User: The target is an ArsR family DNA-binding transcriptional regulator from Brevundimonas.

Target sequence (residues unprefixed): MDMAVVMMGFSALSTLSRVEILRLLAKEAPPEGMKSGDIAKKLGVAQNTLSTQLMMLSHARLVQYQRDGRSILYRVDQENLQALSDFLLKECGGEATSKPTRKAA

Starting antibody Fv (heavy chain H:, light chain L:, each numbered sequentially): VH: DVQLVESGGGLVQPGGSLRLSCTVSGISVSSNSFTWVRQAPGKGLEYIGYINKKDKTDYADSVKGRFTISKDTSKNTVYLQMNSLRAEDTAVYYCARFDGHIPGLDLWGQGTLVTVSS VL: DIQMTQSPSTLSASVGDRVTITCQSSQNLYGENHVSWYQQKPGKAPKLLIYWAIFLQSGVPSRFSGSGSGTEFTLTISSLQPDDFATYYCAGDYEDSPLTFGQGTKLEIK

Folding the sequences together gives this model.
């Protein structure tokens, strides 16, 4: 995983509002994603404020979007989020559970 | 490397039909969205339509009902079927990839020329 | 649908100059800031330079920058190089509007 991408990912996650967006998308979004206006309504924030946060999350590769007709739908980038989590545990955490079979007996 | 290569352009009479191909290598058409953009000689860029990862399509009003976008995952190819062609459809046609993290068309083919003339 | 209007249509400049190109949307776009900038050389496909109005695409020289929000967006080249003489397009990709390109700005050597 490219270190620049890793650093952008962790930097994006250091902001409460962006974590709340990710949690909302993970818990409530349909598989195809959710419109920015609907995200703003559920979080109780102005749409222009939300748009800036979605831009930052997308740039950090934590969300992605696609068109569906005339709609733009956002969803969590599960693959990149998983890769970021794996990097943290394996490269930075000294993965204590990397050999569970040695201890589970 | 990722490449998009358009083919199938040529000379066609008004009212005729032509199918353009965008052959993709290095990425899967099933995992990406693609957009067709055309450019008339000496003119700017014009959006034509797209196909997303779930095969949903949409089209510019100027081509709706005449053009159809499809893909064949076994050939890793995106198609533009053009029917009822008009002189104003004369253009270089580009296919381009949409990366869901970058709101823009980050990969483009070289284009293929379609000339609609009697 | 959203219209994107570029100015100027043609710009003449010398190597080393700072140049700016503007793109105005027909409606306020601060809810969906999907503005991108493209460079196109004769006989070649367009190349993405800037996305989300302000972010530089990988491999694009740092002399390119984007700014703006709402209805006005700007592409700036801080010190023009010979390779930068080309036509530039903005594009908006917004909810309830198709992808829309500006009409283009031709940057010519003086």

Model: All structures and effects described here come from computational prediction, so real binding may differ.

User: What happens with H:I102H and L:Y94S together?

Model: The pair is predicted to impair binding. L:S94 keeps the tyrosine's backbone hydrogen bond to R67, while H:102 trades a faint contact with R61 for one with Y65. Elsewhere, L:E95 loses its salt bridge to K35 and H:H101 its backbone bond to S58. These indirect losses may matter, but neither replacement can be singled out.

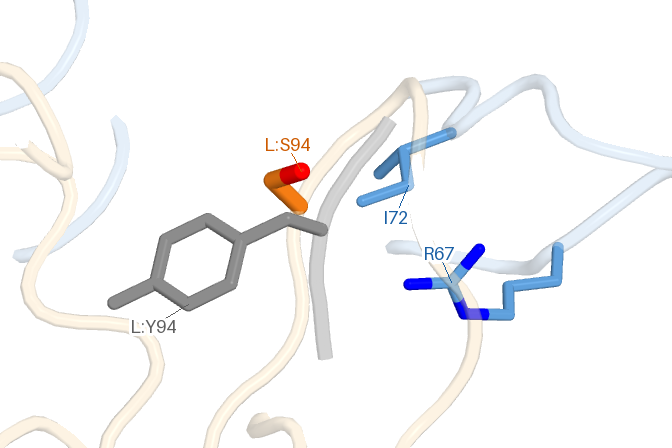
L:Y94S beside target R67 and I72, with the old side chain gray, the new one orange and target residues blue. These views use one predicted model apiece and draw its polar contacts as dashes; a bond that most other predictions lack is treated as absent in the text.

User: What about L:W52G?

Model: This variant is less likely to bind than the starting design, by the model. The tryptophan in CDR-L2 lies against M55, S58 and Y65, whereas glycine only grazes M55. Removing the broad ring probably leaves this largely nonpolar patch uncovered.

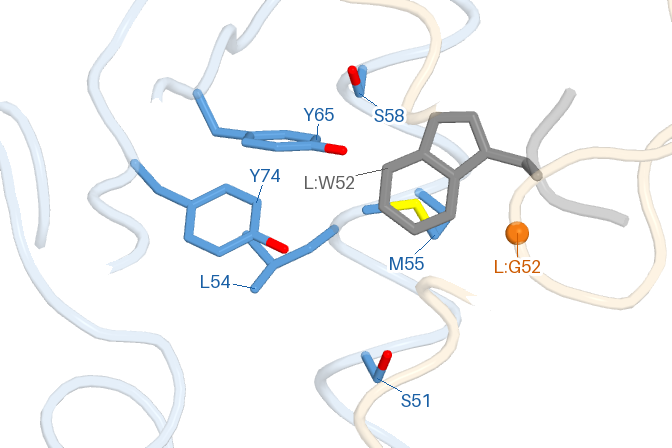
L:W52G with target M55, S58 and Y65.

User: And H:K56L with L:D93L?

Model: Affinity is expected to fall. H:K56 forms a salt bridge with D68, and L:D93 with R67. The leucines can do neither, although L:L93 rests against R67 and I72. A new bridge from H:D58 to R70 apparently does not compensate.

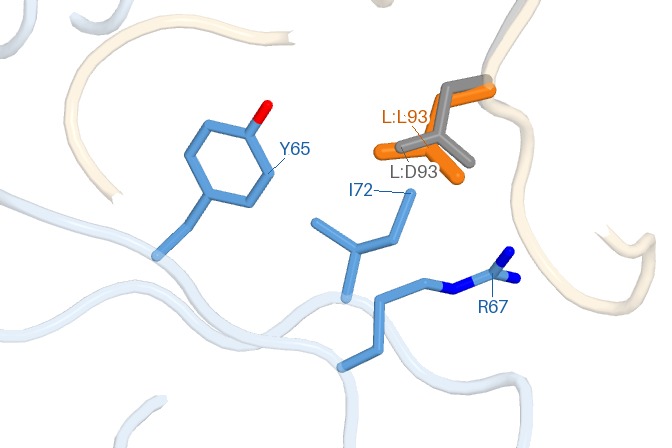
L:D93L with target Y65, R67 and I72.

User: How does L:E95R with L:P98A fare?

Model: It is far less likely to bind, by the model, and has no reliable placement on the target. In CDR-L3, L:E95 pairs with K35, touches S71 and hydrogen-bonds to the I72 backbone, while L:P98 only brushes R67 and R70. An arginine facing K35 could be repelled, though the proline's loss may also reshape the loop.

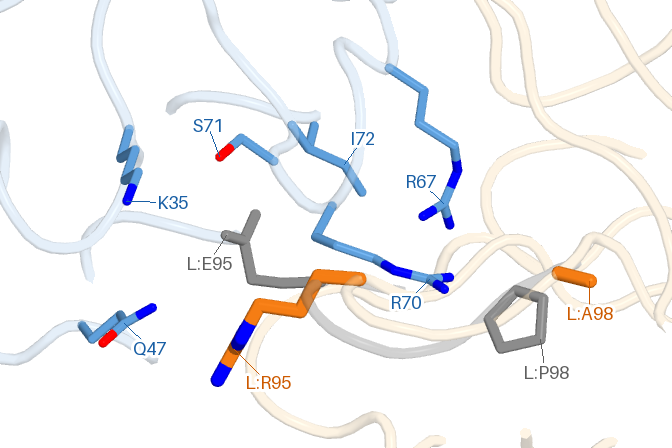
L:E95R and L:P98A near target K35, R67, R70, S71 and I72.

User: Suppose the replacements are H:N52D and H:H101D.

Model: They are predicted to impair binding severely, leaving the binding geometry uncertain. H:N52 bonds to the R67 backbone. H:H101, in CDR-H3, sits against R61 and Q64 and bonds to R61, D77 and the S58 side of the site. Aspartate lacks the ring and could repel D77, but either replacement may be responsible.

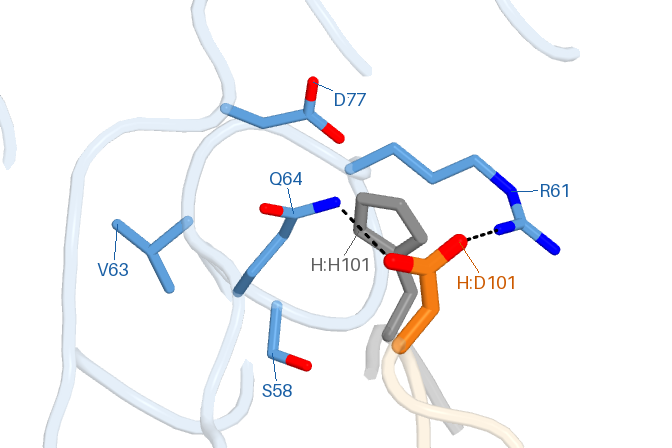
H:H101D with target S58, R61, Q64 and D77.

User: What do H:Y50S and L:D96E do?

Model: They are expected to reduce affinity. H:Y50 lies along R67 and bonds to the G69 backbone, while serine makes no lasting contact and is probably too short. L:E96 keeps the backbone-to-backbone bond with R70 but loses a further hydrogen bond to that residue.

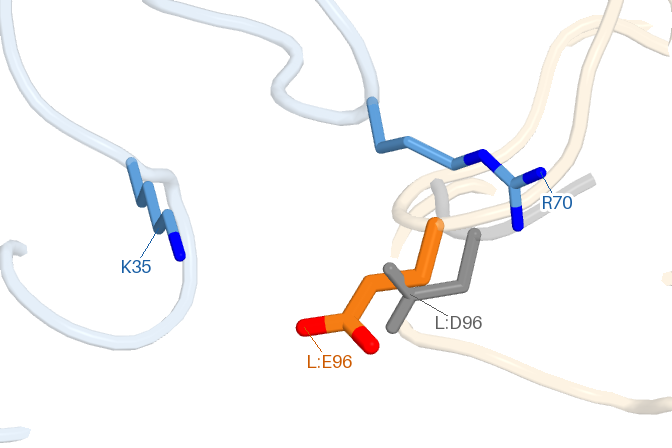
L:D96E with target K35 and R70.

User: And L:F55L alone?

Model: Predicted binding is essentially unchanged, so the starting design remains the running best. Leucine covers M55 and H59 as phenylalanine does, suggesting that nonpolar bulk is enough at this CDR-L2 position.

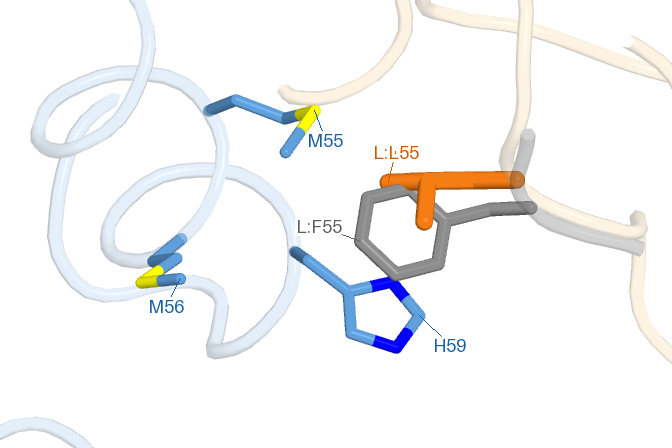
L:F55L with target M55, M56 and H59.

User: What is the effect of L:H34R?

Model: It is predicted to improve binding, and the variant becomes the running best. Like histidine, the arginine in CDR-L1 nestles against Y65 and I72 and hydrogen-bonds to Y74. Arginine can interact well with aromatic rings, but the unchanged contacts do not explain the gain.

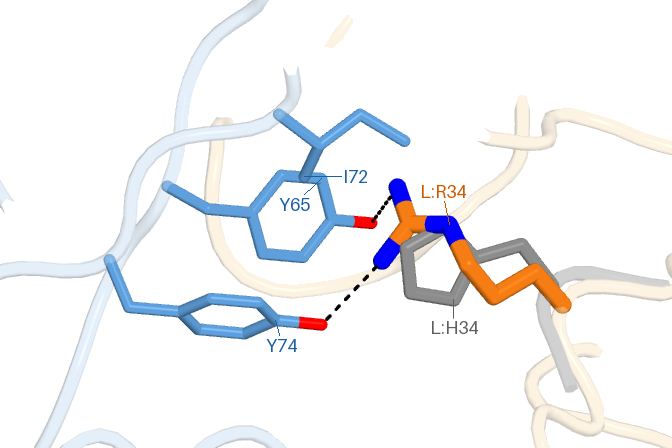
L:H34R with target Y65, I72 and Y74.

User: On that design, what about H:Y50S with L:D93S?

Model: A large drop in affinity is expected, and no dependable complex emerges. The tyrosine ring and the aspartate's charge both engage R67, and small, neutral serines supply neither. The earlier variant containing H:Y50S suffers less, which hints that removing both supports for R67 is especially costly, though the backgrounds differ.

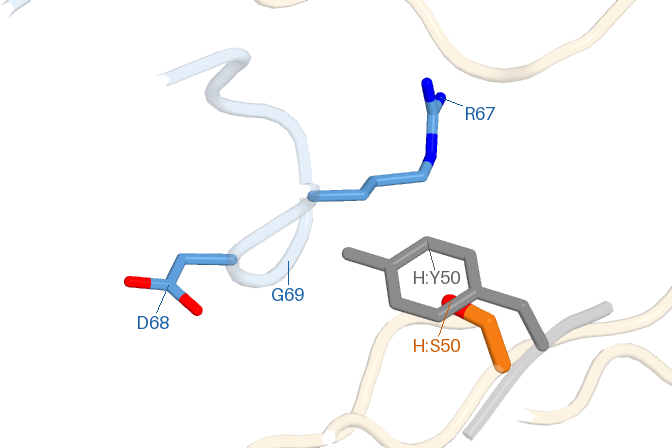
H:Y50S with target R67, D68 and G69.

User: How about L:Y94K?

Model: By the model, it is less likely to bind than the running best. The backbone bond to R67 disappears, and lysine only skims R67, R70 and I72. H:F98 and L:W52 also lose contact with Y65. A positive charge may sit poorly near these arginines, although the earlier variant with neutral serine here also falls behind, so charge may not be the whole story.

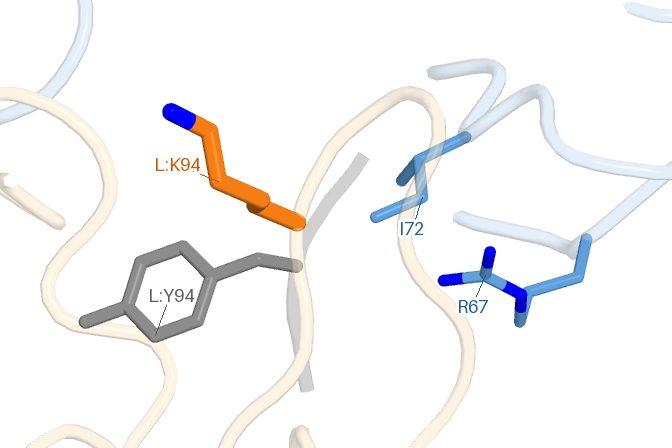
L:Y94K with target R67 and I72.

User: What comes of H:G100W with L:D96Q?

Model: Binding is predicted to be greatly impaired, with the antibody's position unresolved. H:G100 bonds backbone to backbone with Y65 in a target strand, as L:D96 does with R70 in a loop. Such a close approach may leave no room for tryptophan, though the loss of aspartate's charge could contribute.

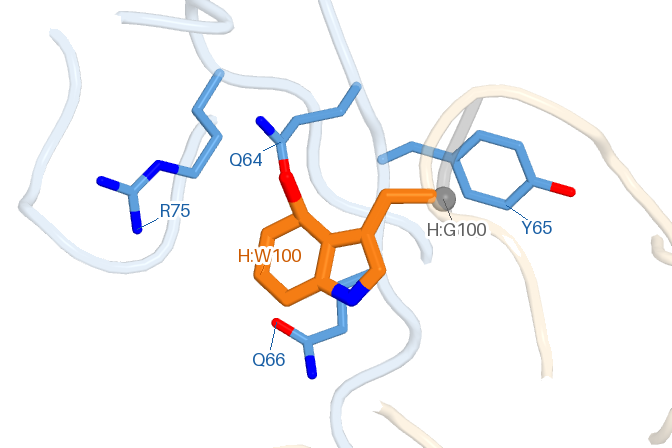
H:G100W with target Q64, Y65 and Q66.

User: And H:K54N with L:G31N?

Model: These are expected to enhance affinity, and both carry into the new running best. In CDR-H2, H:K54 hardly reaches Q66, but asparagine hydrogen-bonds to it, and the H:K53 backbone does too. L:N31, like glycine, only brushes N48 and S51, and L:E95 loses its bond to I72. The better polar fit at Q66 is a plausible cause, though it is not isolated.

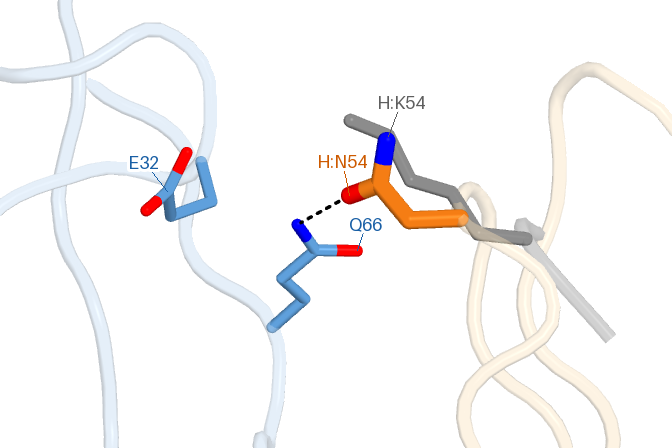
H:K54N with target E32 and Q66.

User: What if the replacements are H:Y50R and H:I102F?

Model: The variant is much less likely to bind, by the model, and its docking is uncertain. Arginine puts a like charge where tyrosine lies against R67. H:I102 bonds to Y65 through its backbone in the running best, and a bulkier ring might disturb that. Either could account for the drop.

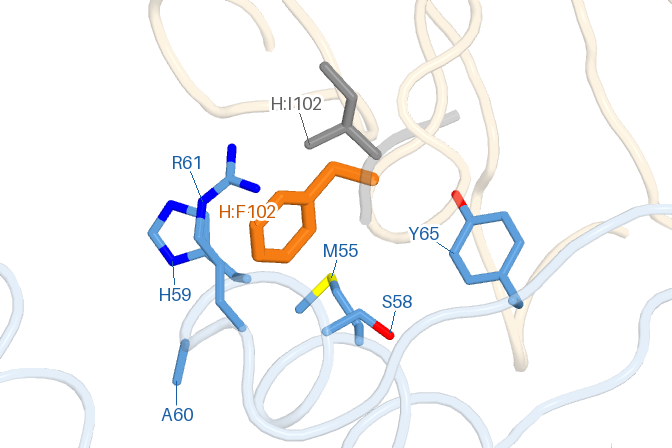
H:I102F laid onto the earlier design's pose, with target S58, H59, R61 and Y65.

User: What about H:G100A with L:F55L?

Model: This pair is expected to reduce affinity sharply. Alanine keeps the backbone bond with Y65, and leucine touches M55 as well as H59. However, H:D99 loses its salt bridge to R61, and H:N52 and H:K53 lose contact with Q66. Since L:F55L alone is neutral on the starting design, alanine is the likelier cause, perhaps because even a methyl group shifts CDR-H3.

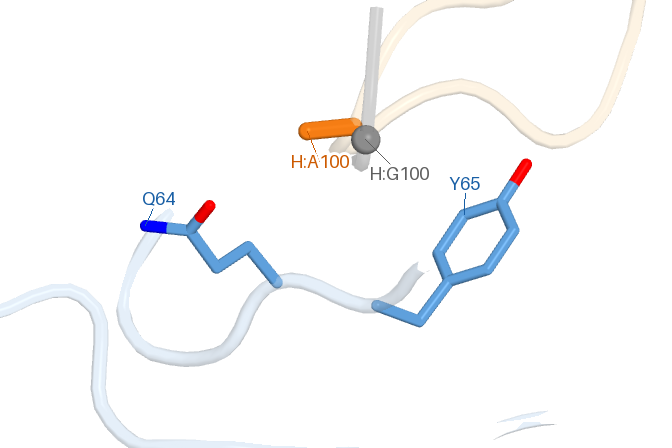
H:G100A with target Q64 and Y65.

User: How do H:D99R and L:R34F turn out?

Model: The prediction is of severely impaired binding, with no trustworthy arrangement of the complex. H:D99R turns the salt bridge partner of R61 into a like charge. L:R34F removes a side chain that hydrogen-bonds to Y65 and Y74, which phenylalanine cannot do. Their shares cannot be separated.

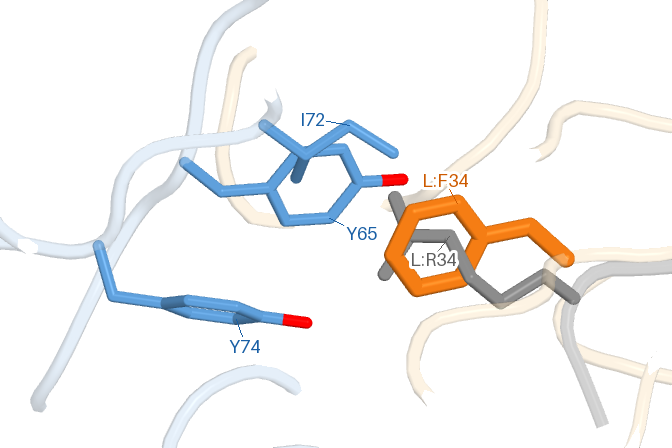
L:R34F, from the variant with H:D99R, beside target Y65, I72 and Y74.

User: And L:R34F with H:G100L?

Model: This too is far less likely to bind, by the model, and finds no clear position. Leucine may crowd the backbone pairing with Y65, consistent with the other replacements of H:G100. Phenylalanine again gives up arginine's hydrogen bonding, but it never appears alone, so its own cost is unknown.

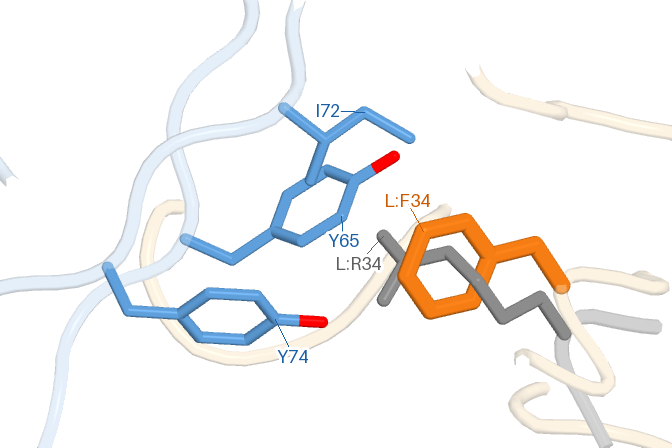
L:R34F, from the variant with H:G100L, beside target Y65, I72 and Y74.

User: What happens with H:P103G and L:Y30D?

Model: Together they are predicted to improve binding, and both join the running best. H:103 only grazes Y65 before and after. L:Y30 leans on Q47 and bonds to S51 through its backbone, whereas aspartate makes only faint contacts there. Meanwhile, L:N31 settles against N48, L:E32 bonds to S36 and L:W52 reaches Y74, though H:I102 and L:R34 lose hydrogen bonds to Y65. The loops may seat better, but the contacts give no clear explanation.

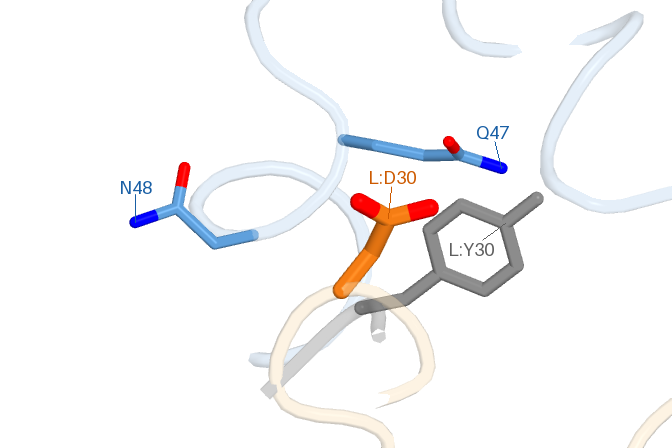
L:Y30D with target Q47 and N48.

User: Which design is best overall?

Model: The one carrying H:K54N, H:P103G, L:Y30D, L:G31N and L:H34R. It has a confidently modelled interface and is predicted to bind far better than the starting design.

Its sequence: VH: DVQLVESGGGLVQPGGSLRLSCTVSGISVSSNSFTWVRQAPGKGLEYIGYINKNDKTDYADSVKGRFTISKDTSKNTVYLQMNSLRAEDTAVYYCARFDGHIGGLDLWGQGTLVTVSS VL: DIQMTQSPSTLSASVGDRVTITCQSSQNLDNENRVSWYQQKPGKAPKLLIYWAIFLQSGVPSRFSGSGSGTEFTLTISSLQPDDFATYYCAGDYEDSPLTFGQGTKLEIK

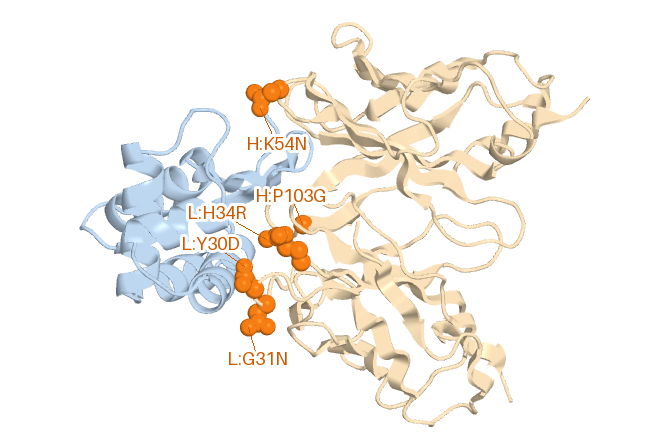
The whole final complex, with the target pale blue, the binder pale orange and side chains that differ from the start as orange spheres.

User: What does this target want from a binder?

Model: The predictions favor a close fit to the strands and loop from Q64 to Y74. Y65 pairs with the backbone of a glycine at H:100 and is flanked by H:F98, L:W52 and an arginine at L:34, which also bonds to Y74. R67 suits a tyrosine at H:50 and an aspartate at L:93, while Q66 suits asparagines at H:52 and H:54.

Around this core, they favor opposite charges: H:D99 for R61, L:E95 for K35 and H:K56 for D68. H:H101 fits among R61, Q64 and D77. The helix bearing M55 and H59 takes nonpolar cover, with a large ring at L:52 and either phenylalanine or leucine at L:55.

Much of the evidence comes from paired replacements, but the predictions argue against any side chain at H:100, positive charges facing K35, R61 or R67, and stripping away the aromatic rings at H:50 and L:52.